# A minibinder against a Fluviispira LprI-domain protein

A tyrosine stood out at the end of one target helix, offering both a flat ring and a hydroxyl to the starting design. The target was a lysozyme inhibitor LprI N-terminal domain-containing protein from Fluviispira, possibly just one domain of it, and the design was a 66-residue helical minibinder. All structures and binding effects described here came from computation rather than measurement.

Target sequence: MIKLIKMAIVITPILFVTNSFSQEMSMTERNQIEQDCNASNQRNMEILRAYGNRTVSAETLLQKCINSRIEISIFNSYNTIENTQELYSYTVSALENKLAELQNINTPESILEYKCLEKQKFAIEFATLANESFLKRALITANNLLRFNCDK

Starting binder: MTIEQLLEHVLNFFPEFDLKDLAEELEESPPSEWAEVLARFLKKNGVPDDETEHFVELAQKLADQD

Co-folded model of the target and the binder:
């Protein structure tokens, strides 16, 4: 009973977070994130250009802003210590399952993905020794990497 | 390290932040005060103290390499 409930709870919340990220970010939420990022990005690019910076791409910075606000939105859905512990348990289990799957595939792509995810698993372990804010960031990053391609 | 480099480093870690007030405070401060200016800015934007200290230390290391 306790094992079954724990496994189901861990799998279910992460599945919902994953599905919400791909299915469930409302058009209103997405539009608000894009509007906020467009506004701050315009000001930040004007400032950087005024100081002579030509290396930062407006398009890249905009996408980084959008991705960061999406990660913050996902993080805010886990806004208590209990949610952080549940997210931790799910995330470590999901990483371990994915790493085990990748070990059964023998391609250059699966080897790169394995190393990328293993590095993030170590980052999570390190973050448990640092503080809760680093831990939450590491967990959100890991879930994004599990959802999106982890090869970079 | 220049103001431009500091602003780019802030955006690498916090692309969602608005840099206007930071840029103005850095302009009005001597370089010896920039670590304190940066720490105040990060705290005002909700960065926890532990992360603020880590980021400021990283920025100072990058400045020392120049």
């Amino acid at each position: 009973m306790i094992k079954l409930i724990k496994m189901a709870i861990v799998i279910t919340p992460i599945l919902f977070v994953t599905n919400s990220f791909s299915q469930e970010m409302s058009m209103t939420e997405r539009n608000q994130i894009e509007q906020d990022c467009n506004a701050s990005n315009q000001r930040n690019m004007e400032i950087l250009r005024a100081y002579g910076n030509r290396t930062v791409s407006a398009e890249t910075l905009l996408q980084k802003c959008i991705n960061s606000r999406i990660e913050i939105s996902i993080f805010n859905s886990y806004n208590t210590i209990e949610n952080t512990q549940e997210l931790y348990s799910y995330t470590v289990s999901a990483l371990e399952n994915k790493l085990a799957e990748l070990q059964n595939i023998n391609t250059p792509e699966s080897i790169l993905e394995y190393k990328c995810l293993e590095k993030q698993k170590f980052a999570i372990e390190f973050a448990t020794l640092a503080n809760e804010s680093f831990l939450k960031r590491a967990l959100i990053t890991a879930n994004n990497l599990l959802r999106f391609n982890c090869d970079k | 390290m220049t103001i431009e480099q500091l602003l780019e480093h802030v955006l690498n870690f916090f692309p969602e932040f608005d840099l206007k007030d930071l840029a103005e405070e850095l302009e009005e401060s001597p370089p010896s005060e920039w670590a304190e200016v940066l720490a105040r800015f990060l705290k005002k934007n909700g960065v926890p103290d532990d992360e603020t200290e880590h980021f400021v230390e990283l920025a100072q290391k990058l400045a020392d390499q120049d």

That tyrosine, target Y51, lay against binder I3, E4, L7 and E27. The binder loop following helix 1 ran past target K64, C65, S68 and R69, and binder D18 formed a salt bridge with target R43. Each variant was built on, and compared with, the best design up to that point, called the parent sequence.

## Helix 1 and the edge of helix 4

The first variant combined E8→Q in helix 1 with F14→Y in the adjoining loop, and predicted affinity increased greatly over the starting design. Q8 kept the hydrogen bond to target N53 and exchanged a contact with target V56 for one with K152. Y14 rested against target R137, where the phenylalanine had found no stable partner.

The pose also shifted. Binder E4 gained a salt bridge to target K152, and binder F13 reached target F134 and made a backbone hydrogen bond to R137, while binder E16 left target I72. The new seating may have mattered more than either side chain alone. Both substitutions were carried forward.

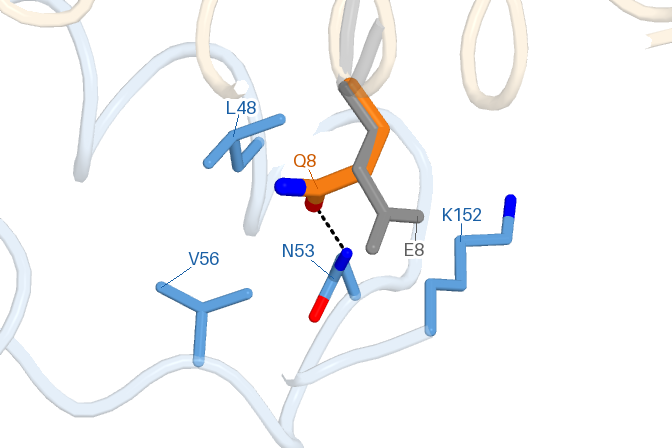
E8→Q near target L48, N53, V56 and K152, with the old binder overlaid on the new pose; in the close-ups, old side chains are gray, new ones orange and target residues blue. Only one of the repeated predictions is pictured each time, with dashes for its possible hydrogen bonds; the description keeps to bonds found in a majority of the models.

With E51→S in helix 4, the binder was expected to bind less tightly. The glutamate had hydrogen-bonded to target S133 and leaned on F134, whereas serine only grazed target F148 and N149. The binder moved, making some new contacts but losing those of its E4 and Q8 with target K152 and of its F13 with target F134. Serine was probably too small to hold this edge in place, and the parent sequence was kept.

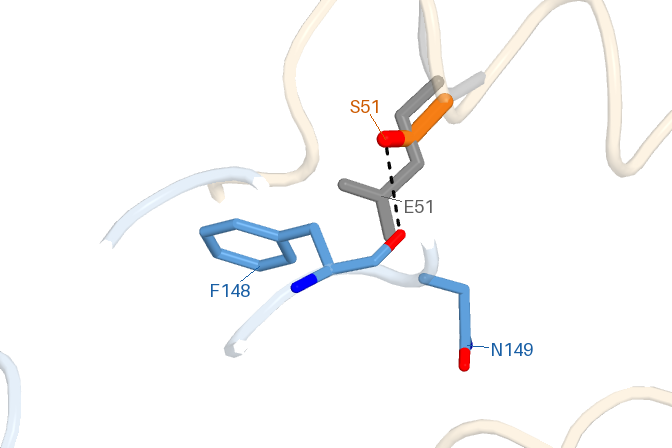
E51→S with target F148 and N149, the old binder overlaid on the new pose.

After E51→D, the model showed a gain in affinity over the parent sequence. Aspartate preserved the interactions with target S133 and F134 and added a hydrogen bond to N131. It carries the same charge on a shorter, less flexible side chain, which may have suited these polar groups better. D51 joined the parent sequence.

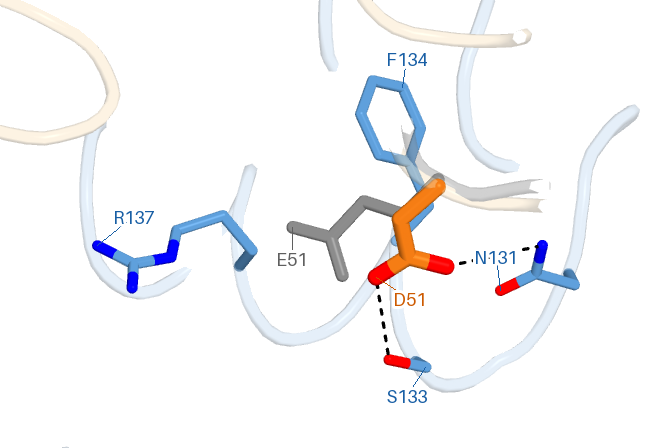
E51→D among target N131, S133, F134 and R137.

## The central loop and its flanks

The next variant paired E16→S in the loop with F55→L in helix 4, and computed affinity fell steeply. The complex could no longer be modelled reliably. In the parent sequence, E16 had hydrogen-bonded to target S68, touched R69 and formed a salt bridge with R137, while F55 lay against target F134. Losing both a charge pair and an aromatic contact plausibly explained the drop, though their shares were unknown. Neither substitution was kept.

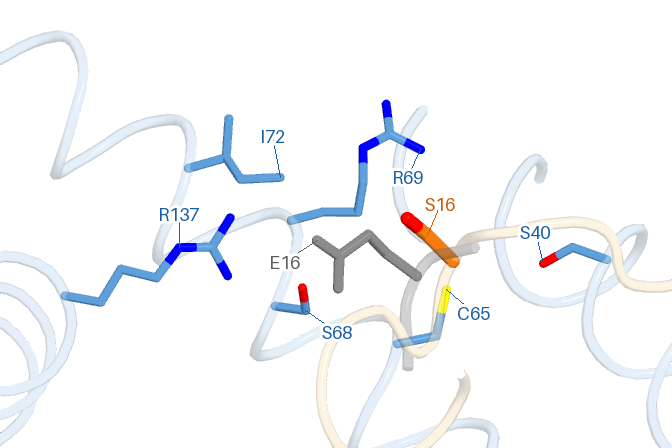
E16→S amid target S40, C65, S68, R69, I72 and R137.

With L11→N in helix 1 and H54→S and A59→V in helix 4, the binder was expected to bind more tightly. L11 had touched target N44 and L61, and N11 met L48 instead. S54 retained the histidine's contact with target F134 but gave up A130 and the hydrogen bond to N131. Position 59 had no lasting target contact in either form.

Elsewhere, binder L19 settled against target I47 and L48 and binder E4 reached target G52, although hydrogen bonds from binder E4 to target N53 and from the binder F13 backbone to target T141 disappeared. Better burial of L19 could have contributed, but no substitution could be credited individually. All three were carried forward.

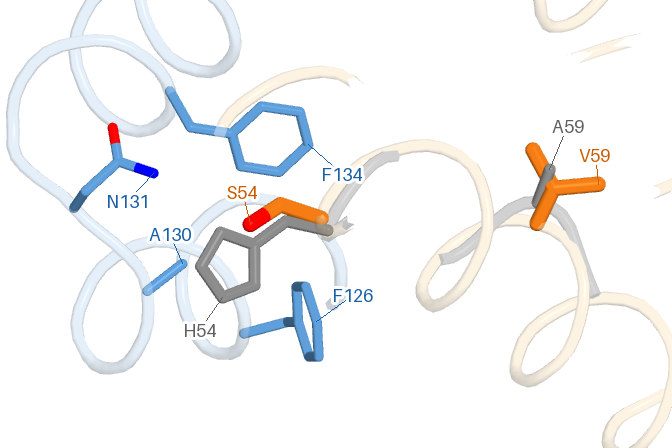
H54→S and A59→V with target F126, A130, N131 and F134.

After Y14→E in the loop and E27→V in helix 2, the prediction showed a large loss in affinity. No dependable binding pose emerged. Y14 had lain against target R137, and E27 had hydrogen-bonded to target Y51. Glutamate might seem a natural partner for arginine, but it lacks the broad face of a ring, and valine cannot hydrogen-bond through its side chain. Either could have been responsible, and both were dropped.

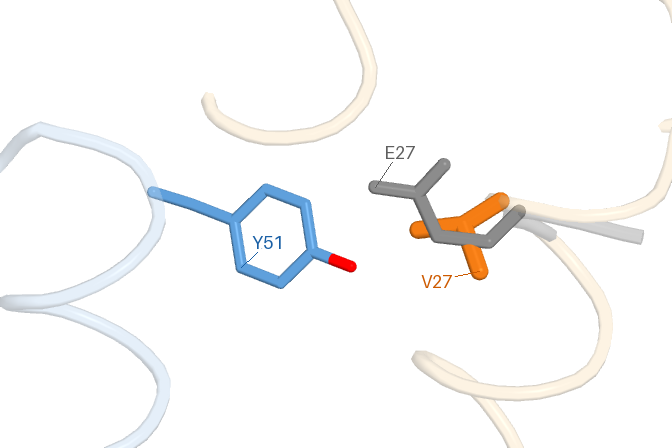
E27→V beside target Y51, the variant overlaid on the earlier design's pose.

The variant carrying P15→F had lower predicted affinity than the parent sequence. Proline had nestled against target K64, C65 and S68, whereas the larger phenylalanine touched only S68. The compact ring probably fitted this spot better and helped fix the shape of the loop, so proline stayed.

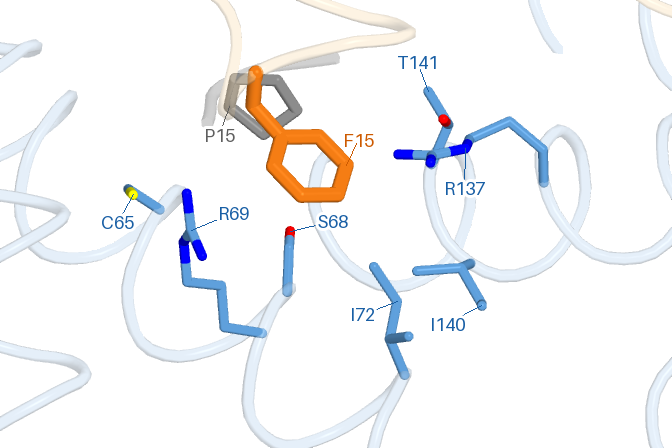
P15→F near target C65, S68, R69, I72, R137 and T141.

## The rim and the aromatic surface

With E27→D and F55→M, the binder was expected to bind about as tightly as before. D27 still touched target Y51 but lost the hydrogen bond, and binder A23 came into contact with the same tyrosine. M55 took over the contact with target F134, suggesting that a flexible nonpolar chain could stand in for the ring. The parent sequence was retained.

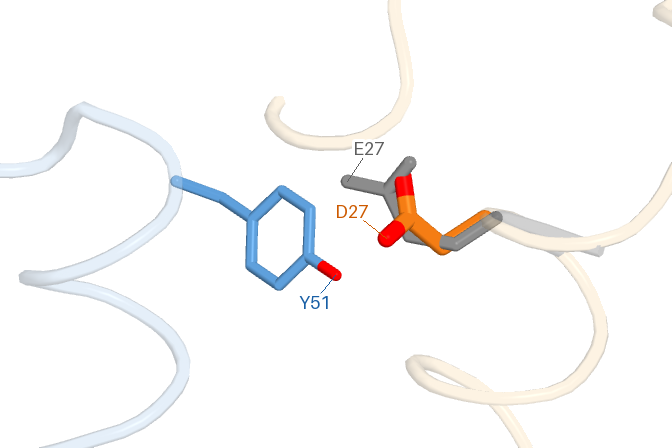
E27→D beside target Y51.

After Q8→A, modelled affinity was roughly on a par with the parent sequence. Alanine remained against target K152 but could not hydrogen-bond to N53. That bond evidently contributed little, as is common at an exposed rim where water competes. Q8 stayed in place.

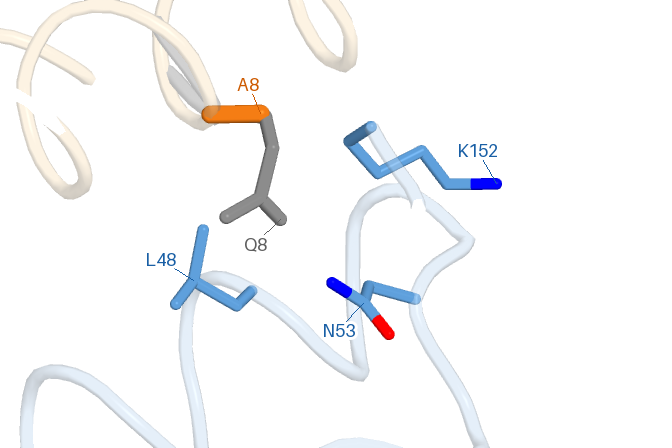
Q8→A with target L48, N53 and K152.

The variant with F13→K in helix 1 and Q65→D in helix 4 dropped far below the parent sequence in predicted affinity. The model could not place it with confidence. F13 had sat among target Q120, F134, A138 and T141, whereas Q65 had merely brushed target F122. Putting a positive charge into a largely nonpolar pocket beside target R137 seemed the likelier cause, although it was not tested alone. Both substitutions were discarded.

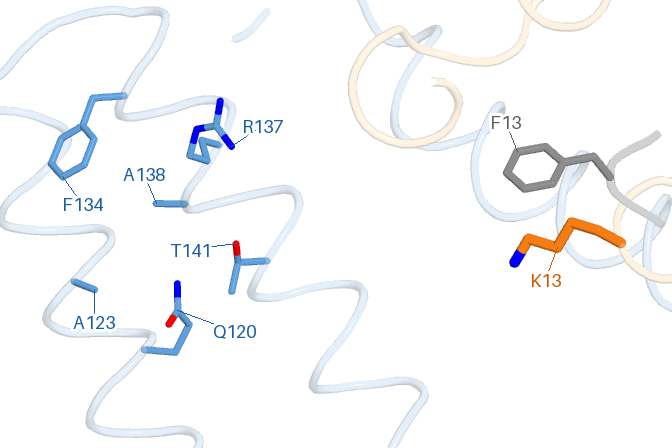
F13→K among target Q120, A123, F134, R137, A138 and T141.

With Y14→F, E27→Q and L62→F, the binder was expected to bind much as the parent sequence did. F14 still lay against target R137, Q27 kept the hydrogen bond to target Y51, and F62, in helix 4, touched target K119 and F122 just as leucine had. Binder Q8 slipped away from target K152. In this combination, neither the hydroxyl at 14 nor the charge at 27 appeared necessary. Nothing was carried forward.

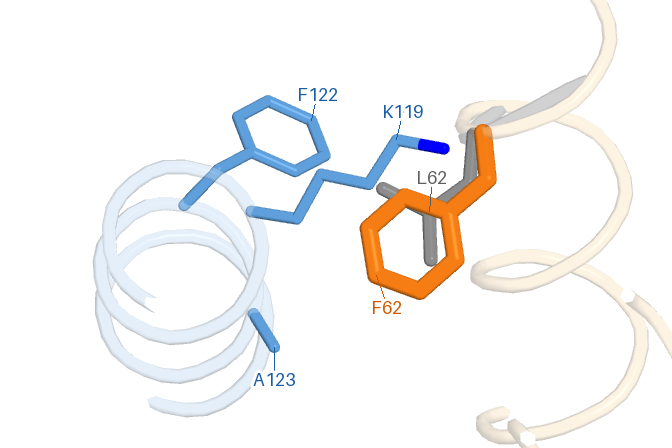
L62→F against target K119, F122 and A123.

After N12→D, F55→M and K61→R, computed affinity was essentially level with the parent sequence. N12, in helix 1, had only skimmed the target, while D12 made a backbone hydrogen bond to target T141. M55 again met target F134, and R61, in helix 4, kept the lysine's contact with target F122 but lost F126. These modest changes may have been minor or offset one another, and the parent sequence stood.

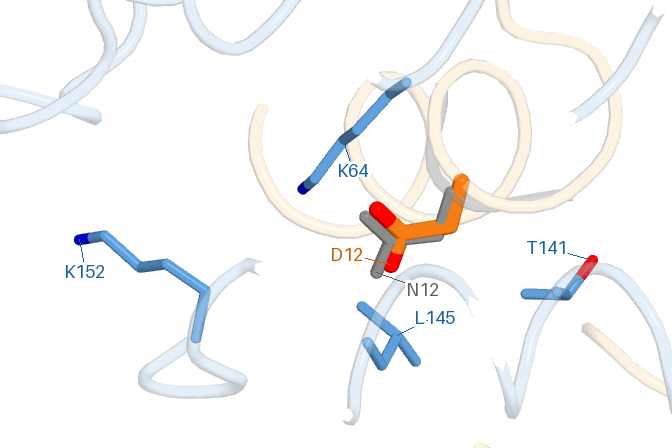
N12→D near target K64, T141, L145 and K152.

## The surfaces on either side of target R137

The variant combining P15→I with E27→A had decreased predicted affinity. Neither new side chain held a consistent contact, so the binder lost both the proline's fit against target K64, C65 and S68 and the glutamate's hydrogen bond to target Y51. Binder Q8 also left target K152, and binder D51 sat less closely against target S133. The result agreed with a preference for proline, though alanine may have shared the cost. Neither was adopted.

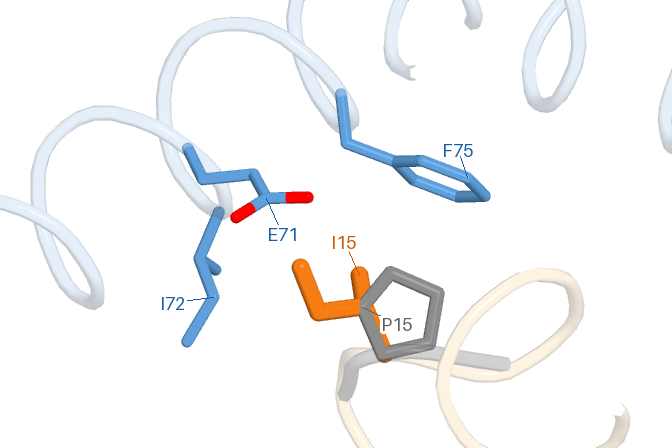
P15→I with target E71, I72 and F75, the old binder overlaid on the new pose.

With D51→H, the binder was expected to bind less tightly. Histidine reproduced the hydrogen bond to target S133 and the contacts with S133 and F134, and binder Q65 even gained a contact with target F122. The contacts therefore did not explain the loss. Since serine had also fared worse than an acid here, negative charge may have mattered, perhaps because target R137 was nearby. D51 remained.

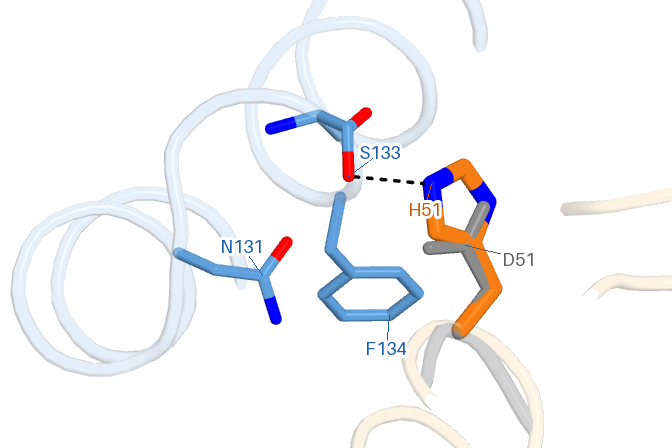
D51→H beside target N131, S133 and F134.

After F13→Y, the model showed approximate parity in affinity with the parent sequence. Tyrosine kept the ring's contacts with target Q120, F134, A138 and T141 and the backbone bond to R137, and it added a hydrogen bond to Q120. That bond may only have repaid the cost of removing water from the hydroxyl. F13 was retained.

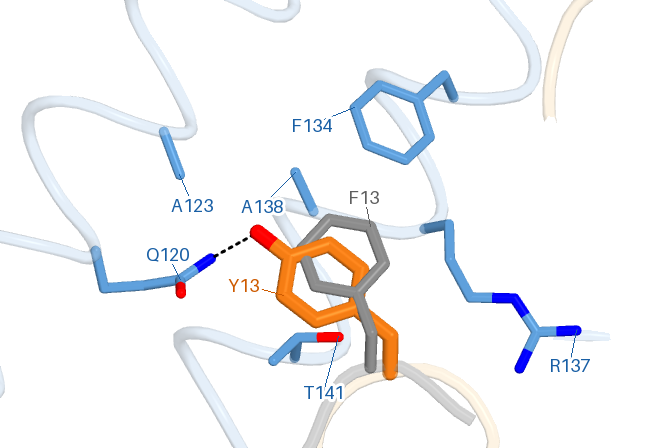
F13→Y among target Q120, A123, F134, R137, A138 and T141.

The variant with P15→S, E16→K and F55→Y suffered a large decrease in predicted affinity. S15 made only glancing contacts where proline had fitted snugly. K16 lost the salt bridge to target R137 and brought a positive charge close to target R69, while Y55 still met target F134. Small gains and losses occurred elsewhere, including binder L19 leaving target L48. Charge repulsion and a looser loop were plausible causes, but they could not be separated. The parent sequence was unchanged.

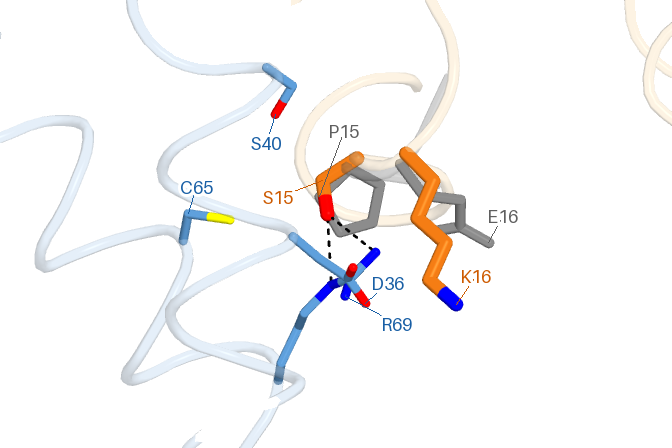
E16→K and P15→S with target D36, S40, C65 and R69, the old binder overlaid on the new pose.

With F13→M and E57→D, the binder was expected to bind far less tightly. Methionine touched target F134, R137 and A138 and made backbone hydrogen bonds to R137 and T141, but it no longer packed against Q120 or T141. In helix 4, the shorter D57 lost the glutamate's contact with target F126. Poorer filling of the pocket at 13 was a reasonable explanation, though D57 may have contributed. Neither was kept.

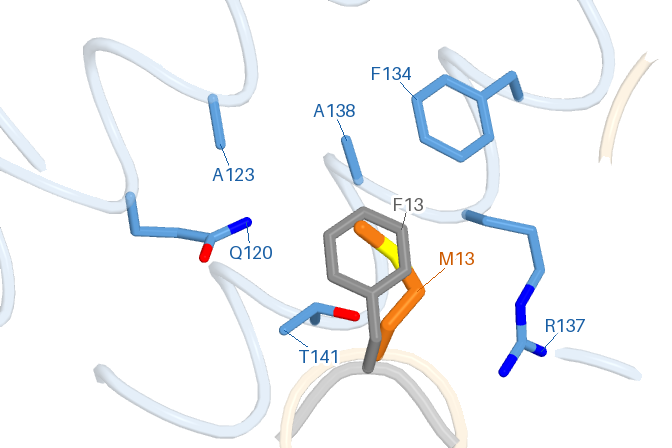
F13→M among target Q120, A123, F134, R137, A138 and T141.

## The interface as a whole

The best design overall was the fifth variant, carrying E8→Q, L11→N, F14→Y, E51→D, H54→S and A59→V. Its predicted affinity was far above that of the starting design, and its interface was modelled with confidence.

Final binder: MTIEQLLQHVNNFYPEFDLKDLAEELEESPPSEWAEVLARFLKKNGVPDDDTESFVELVQKLADQD

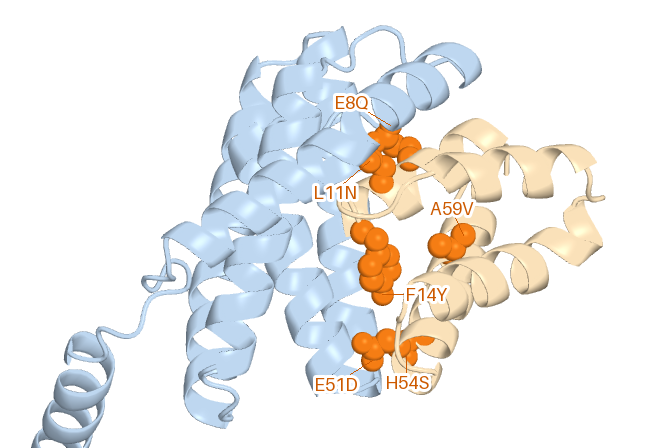
The whole final complex, with the target pale blue, the binder pale orange and side chains that differ from the start shown as orange spheres.

The predictions favored a binder centred on positions 13 to 16: phenylalanine or tyrosine at 13 in the pocket by target F134 and A138, an aromatic ring at 14 against target R137, proline at 15 against target C65, and glutamate at 16 between target R69 and R137. The evidence at 14 and 16 came only from combined substitutions. In helix 4, they favored aspartate at 51 beside target S133 and accepted phenylalanine or methionine at 55 against target F134.

Binder I3 and L7 covered target Y51, L19 lay against target I47 and L48, and L58 sat among target F122, F126 and F134. Binder E4, D18 and D66 paired with target K152, R43 and K119, respectively. None of these binder positions was varied, so their importance remained an inference. Position 8 tolerated alanine, and 27 accepted aspartate or glutamine in combination with other substitutions.

The predictions argued against serine or histidine at 51 and against replacing the proline at 15. The largest predicted losses all came in variants that removed the ring at 13 or 14 or the acid at 16, and lysine at 13 or 16, close to the target's arginines, looked particularly worth avoiding.